A protein surface that mixes charged side chains with small nonpolar patches poses a double problem: a binder must cover the patches while giving nearby charges either a partner or access to water. Here that surface belongs to pyridoxamine 5'-phosphate oxidase from Streptomyces, and the binder is a nanobody.

Target sequence: MLENDAFRILDRQECLRLLAEVPVGRVVYTQQALPAVLPVDFSLDGDASVLLHTSAGSDLVRAVDGVVVAFEADEFTAATRSGWSVIVTGRASVVTDAAEHERLSRTGPRSWTPVRDGVFVRIESELVTGREITGARTTR

Starting nanobody: EVQLVESGGGLVQAGGSLRLSCAASGSIANVKYMGWYRQAPGKQRVVVASILSSGLTLYSNSVKGRFTISRDNAKNTVYLQMNSLKPEDTAVYYCWLVTGSDRDYWGQGTQVTVSS

A model of the two together, with the target as the first chain:
Amino acid sequence: MLENDAFRILDRQECLRLLAEVPVGRVVYTQQALPAVLPVDFSLDGDASVLLHTSAGSDLVRAVDGVVVAFEADEFTAATRSGWSVIVTGRASVVTDAAEHERLSRTGPRSWTPVRDGVFVRIESELVTGREITGARTTR
Amino acid sequence: EVQLVESGGGLVQAGGSLRLSCAASGSIANVKYMGWYRQAPGKQRVVVASILSSGLTLYSNSVKGRFTISRDNAKNTVYLQMNSLKPEDTAVYYCWLVTGSDRDYWGQGTQVTVSS
């Protein structure tokens, strides 16, 4: 019997493991009373937060400091009709502590594109939800 | 190929103020940030304050509210205004600069001594 597409609800640990496997996600936030979605480089800081590295002057930094936002990452393979998505919801803040900024600059995510005035934005992993789609195909 | 020239250290009584300055010269394209570390006797060197090329300022918790970092962009000079000094602020203060390639450059250090 072949499996059809089905959603499996992922627990927190599965979600965090999957997030560690991809370098890019999307921040979902409110800007001028409208929803905004921005693709971003990211990494995890332990099991507690999502880290973004972005320009200090960006609209993102101005819009999200101190505000609850969502972060989404996913990976889908069309050929197998399978993949996963994870959403992290939590309070975002700009890293303002000099020691923390220095630590993240040495050990944290490196942007795929250069960021000259980089700052870190931390999204606390207050709520983590995820789904896995498992499909099976008998064709090549 | 980057040179950092520091000044402004000295002896001051607790509650007093000092202003440190650091001028950067040489191959200073792509400066990521500048700032100050300090090293107390028998301790490791730790960051005190930094200022990014955007003007964003960052502080360690131990100095927040008492120290202010600022920059003169035309002169590539960074200042550290140190107010309400405490004996625990006694250290050698190092000017520090990081380039876009993550290469560090350090000044020679200036002694700050806060007497009780």

All structures and binding effects are computed, not measured, and may be mistaken. Numbering runs sequentially along each chain and follows no antibody scheme. Replacements are always in the nanobody, and each variant is built on and compared with the current lead. Initially this is the starting design, which has no reliably modelled position on the target.

## Variant 1: V98Y

Val98 in CDR3, with no assignable contacts, becomes a larger, aromatic tyrosine. This is predicted to impair binding. The variant also lacks a dependable pose, so no contact explains the loss.

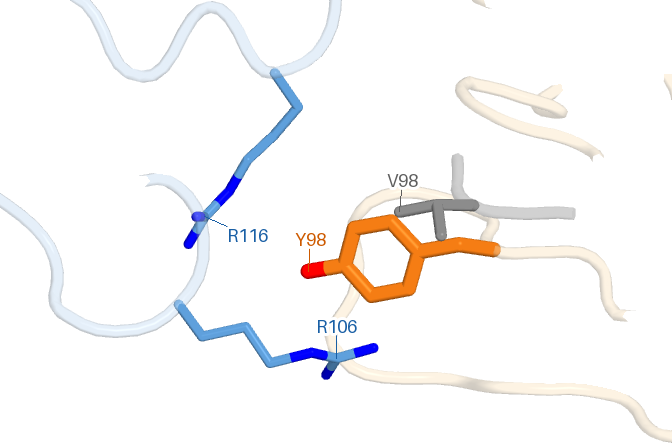
V98Y is shown with target Arg106 and Arg116, with the old side chain gray, the new one orange and target residues blue. These views use one predicted model apiece and draw its polar contacts as dashes; some don't hold up in repeat predictions, and the text doesn't count them.

## Variant 2: S53F/L58V

In CDR2, Ser53 gains a ring and Leu58 shortens to valine; neither has known partners. The pair is predicted to impair binding. Placement remains uncertain, and the two effects cannot be separated.

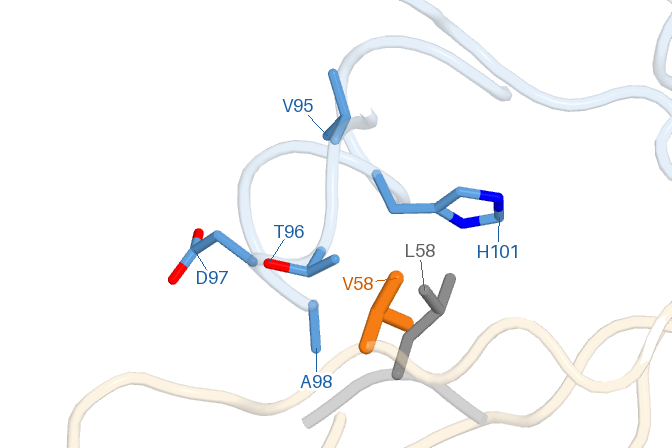
L58V is shown with target Thr96, Ala98 and His101.

## Variant 3: S54K

A long, positive lysine replaces Ser54 of CDR2, whose contacts are likewise unknown. Impaired binding is predicted, again without a trustworthy structure to say why.

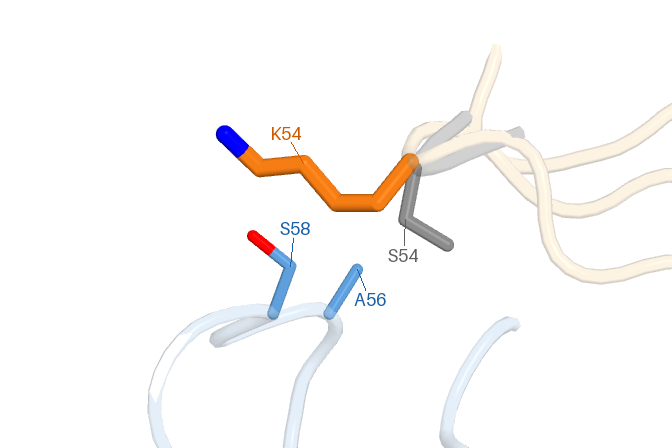
S54K appears with target Ala56 and Ser58, the old binder overlaid on the new pose.

## Variant 4: N30S/D104E

Asn30 in CDR1 shrinks, while Asp104 in CDR3 lengthens and keeps its charge. Neither has an established contact. These replacements are predicted to impair binding, and the complex stays unresolved.

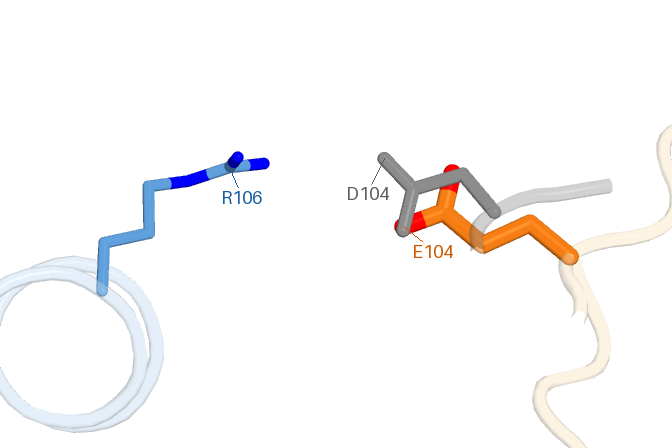
D104E is shown with target Arg106.

## Variant 5: L56R/D104R

Arginines replace Leu56 in CDR2 and Asp104 in CDR3, both without defined partners. The change is predicted to impair binding. With no credible pose, the cost cannot be assigned to charge or to size.

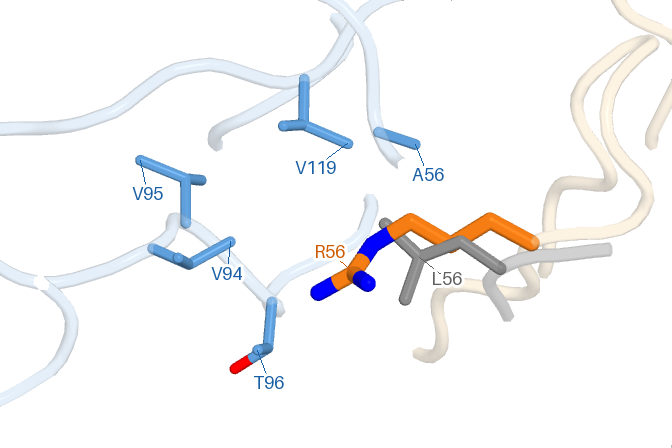
L56R appears with target Ala56, Thr96 and Val119.

## Variant 6: K32A/S50D

Lys32 in CDR1 loses its charge and Ser50 in CDR2 becomes acidic; their earlier contacts are unknown. Predicted binding is essentially unchanged. Ala32 now rests against target Asp117 and Asp50 grazes target Ala98, but these contacts bring no clear advantage, and the starting design remains the current lead.

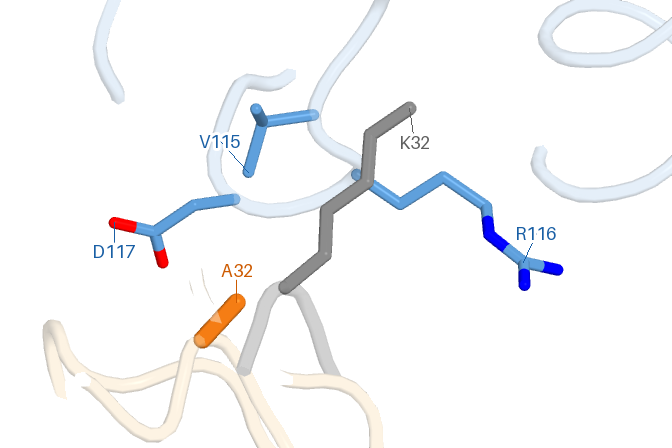
K32A is shown with target Val115, Arg116 and Asp117.

## Variant 7: L58F

Leu58 in CDR2, unplaced in the current lead, becomes phenylalanine. This single replacement is predicted to improve binding greatly, and it is carried forward.

The nanobody now has a defined pose, with Phe58 against target Thr96, Ala98 and His101, where a loop meets a helix. A broad, rigid ring probably covers these small side chains and the histidine better than leucine does, helping to settle the complex.

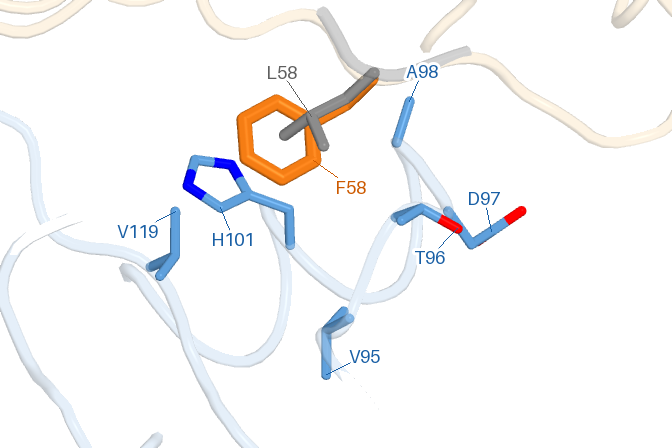
L58F appears with target Val95, Thr96, Ala98, His101 and Val119.

## Variant 8: K32D/Y33R

In CDR1, Lys32 only brushes target Ser105 and Asp117. Its neighbor Tyr33 lies against target His101 and Ser105 and hydrogen-bonds to target Glu102. Replacing both is predicted to improve binding, and the variant becomes the current lead.

Asp32 makes no lasting contact, whereas Arg33 forms a salt bridge with target Glu102. That charge pair plausibly outweighs the lost tyrosine packing and the nearness of positive target Arg106, although the charge reversal at binder position 32 may also contribute.

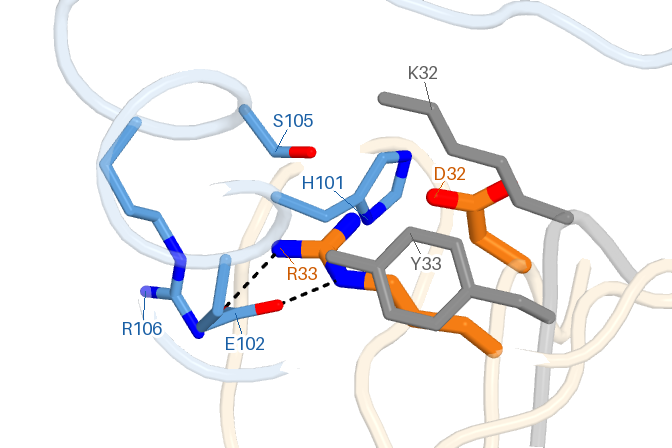
K32D/Y33R is shown with target His101, Glu102, Ser105 and Arg106.

## Variant 9: R33P/S50W

Proline replaces Arg33, the partner of target Glu102, and tryptophan replaces Ser50, which just reaches target Ala98. Together they are predicted to impair binding severely. No reliable pose survives. The missing salt bridge, proline's backbone constraint or crowding by tryptophan could each be responsible.

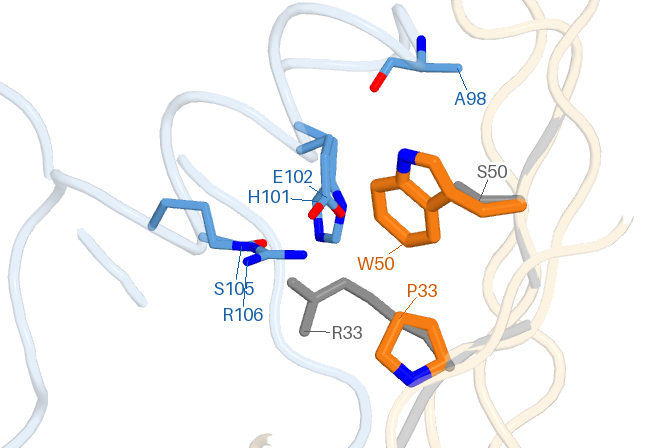
R33P/S50W is overlaid on the earlier design's pose, with target Ala98, His101 and Glu102.

## Variant 10: L56F/T57P

In CDR2, Leu56 skims target Ala56, Asp117, Gly118 and Val119, while Thr57 has no persistent contact. The replacements are predicted to improve binding, and both join the current lead.

Phe56 packs against target Ala56, Thr96 and Val119, and Pro57 lightly meets the same threonine, which loses a hydrogen bond from binder Lys64. Fuller nonpolar packing is a likely source of the gain, but proline may also help by stiffening the backbone.

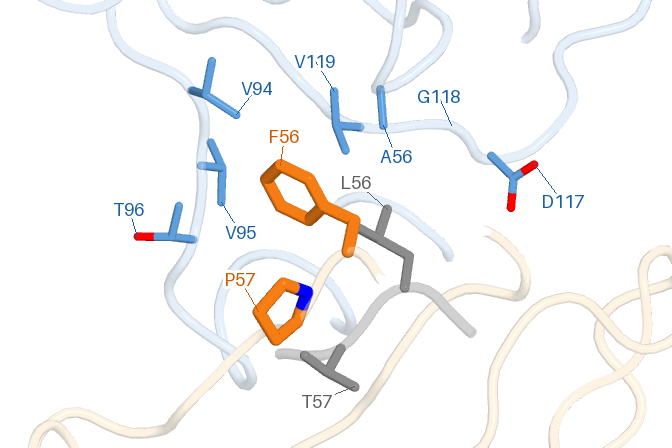
L56F/T57P appears with target Ala56, Thr96, Asp117 and Val119.

## Variant 11: R33F/L52H

Arg33, which now leans on target His101 as well as pairing with Glu102, becomes phenylalanine. Leu52 in CDR2, resting on target Asp117, becomes histidine. A large impairment of binding is predicted, and the nanobody can no longer be placed with confidence. Phenylalanine cannot form the salt bridge and histidine may fit poorly, so either could explain the loss.

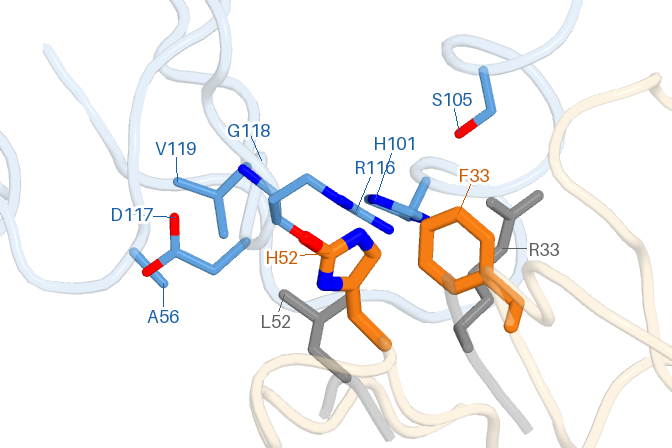
R33F/L52H is shown with target His101, Ser105 and Asp117.

## Variant 12: R33T/S53G

Threonine replaces Arg33, the contact for target His101 and Glu102. Glycine replaces Ser53, which has a backbone hydrogen bond to target Asp117. This combination is predicted to impair binding.

Thr33 has no steady partner, and Gly53 hardly reaches target Asp117. Binder Trp96 also loses its packing on target Glu102, and binder Asp102 its salt bridge with target Arg110. A shorter side chain and a more flexible loop may together loosen the wider interface.

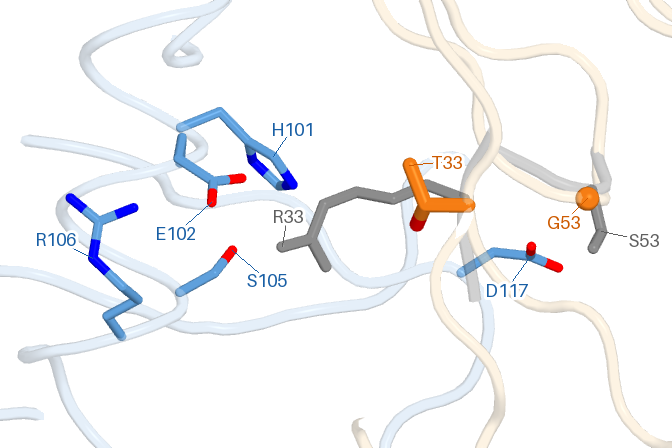
R33T/S53G appears with target His101, Glu102 and Asp117.

## Variant 13: S53H/F58I

Ser53, bonded to target Asp117, becomes histidine. Phe58, now spanning target Val95, Thr96, Ala98, His101 and Val119, becomes isoleucine. The pair is predicted to impair binding sharply.

His53 keeps the backbone bond, but Ile58 covers only target Ala98 and His101. Target Thr96 loses packing from binder Phe56 and a backbone bond with binder Tyr59. New bonds from binder Asn61 and Lys64 to target Asp97 and Thr96 apparently do not compensate. Isoleucine, branched close to the backbone, may disturb this fit, though histidine could share the blame.

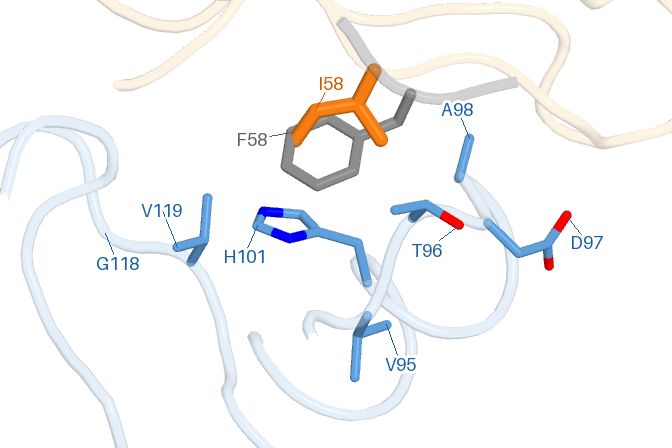
F58I is shown with target Val95, Thr96, Ala98, His101 and Val119.

## Variant 14: F58L/D104E

Phe58, on that same patch, returns to leucine, and binder Asp104, salt-bridged to target Arg106, becomes glutamate. Binding is predicted to stay about level, so the current lead is retained.

Leu58 holds target Thr96, Ala98 and His101, and Glu104 keeps the bridge while approaching negative target Glu102. Elsewhere, binder Asp32 and Arg33 gain packing, while binder Ser54 loses a hydrogen bond and Asp102 its salt bridge. The ring thus seems less essential than in variant 7, perhaps because Arg33 and Phe56 now support the pose.

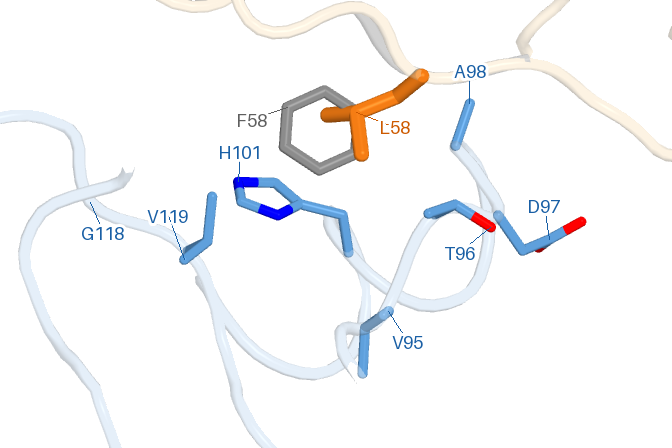
F58L appears with target Thr96, Ala98, His101 and Val119.

## Variant 15: P57I

Pro57, in glancing contact with target Thr96, becomes isoleucine. No appreciable change in binding is predicted, and proline stays. Ile57 makes the same faint contact, while binder Phe58 slips off target Val119. This tolerance suggests that proline's rigidity was not the main benefit in variant 10.

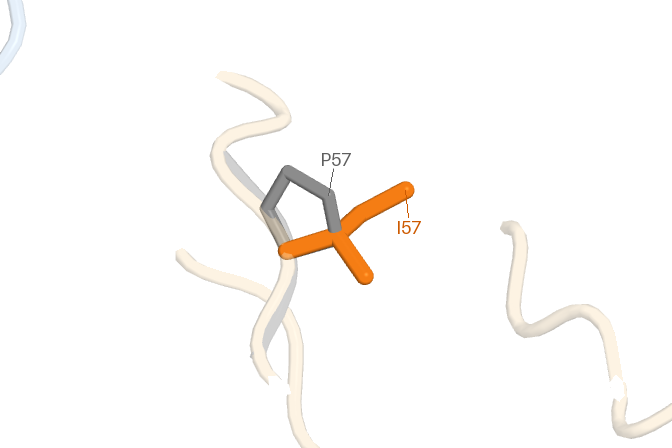
P57I is shown with no target residue near enough to draw.

## Variant 16: S53P/D104E

Proline replaces Ser53, with its backbone bond to target Asp117, and glutamate replaces Asp104, the partner of target Arg106. Predicted binding holds steady, and neither is adopted. Pro53 only grazes target Asp117, but Glu104 preserves the salt bridge and binder Arg33 gains packing on target Glu102, possibly offsetting the lost bond.

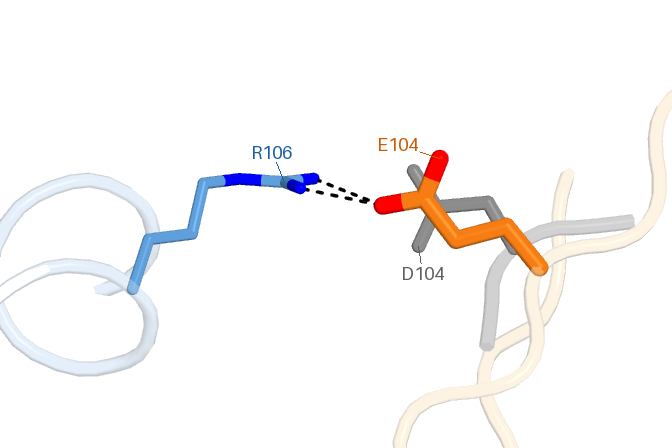
D104E appears with target Arg106.

## Variant 17: Y59Q/V98Y

Tyr59 in CDR2 hydrogen-bonds backbone to backbone with target Thr96 and Ala98, while binder Val98 scarcely meets target Arg106. Replacing them is predicted to leave binding much as it is, so the current lead stands.

Gln59 keeps the bonds, which need no particular side chain. Tyr98 lies against target Arg106 and binder Arg33 gains a hydrogen bond to target Ser105, but binder Asp102 loses its bridge to target Arg110. These changes may cancel.

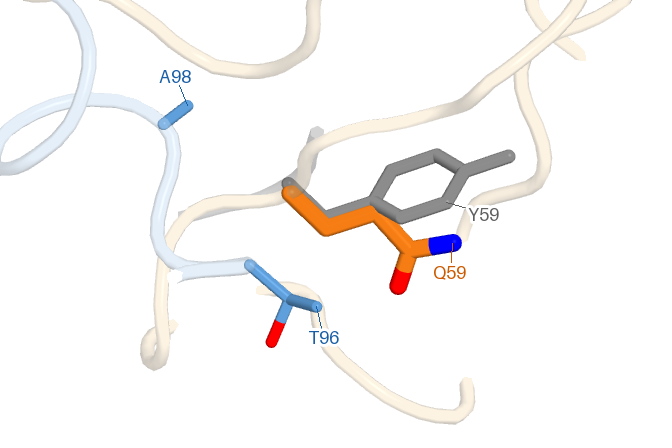
Y59Q is shown with target Thr96 and Ala98.

## What this target wants

The best design overall is variant 10, carrying K32D/Y33R/L56F/T57P/L58F. Its interface is confidently modelled, and it is predicted to bind far better than the starting nanobody.

Final sequence: EVQLVESGGGLVQAGGSLRLSCAASGSIANVDRMGWYRQAPGKQRVVVASILSSGFPFYSNSVKGRFTISRDNAKNTVYLQMNSLKPEDTAVYYCWLVTGSDRDYWGQGTQVTVSS

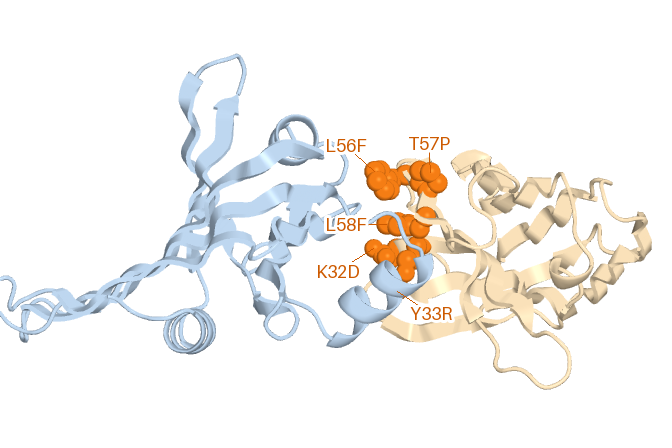
The final complex shows the target in pale blue, the binder in pale orange and side chains that differ from the start as orange spheres.

The predictions favor broad hydrophobic side chains at binder positions 56 and 58, covering the target patch around Thr96, Ala98, His101 and Val119. Phenylalanine suits both, although leucine at 58 appears tolerable once the interface is established. Beside them, binder Tyr59 pairs with the target backbone, binder Leu52, Ser53 and Ser54 engage target Asp117, and binder Val47 and Trp96 rest on the target helix.

Around this center, the predictions favor complementary charges: arginine at binder position 33 for target Glu102, and an acid at 104 for target Arg106. The bridge from binder Asp102 to target Arg110 seems more expendable, and binder positions 57 and 59 allow some variation.

They argue against giving up Arg33, putting tryptophan at 50 or histidine at 52, and combining valine or isoleucine at 58 with a ring at 53. Each of these cautions comes from paired replacements, so the individual costs remain uncertain.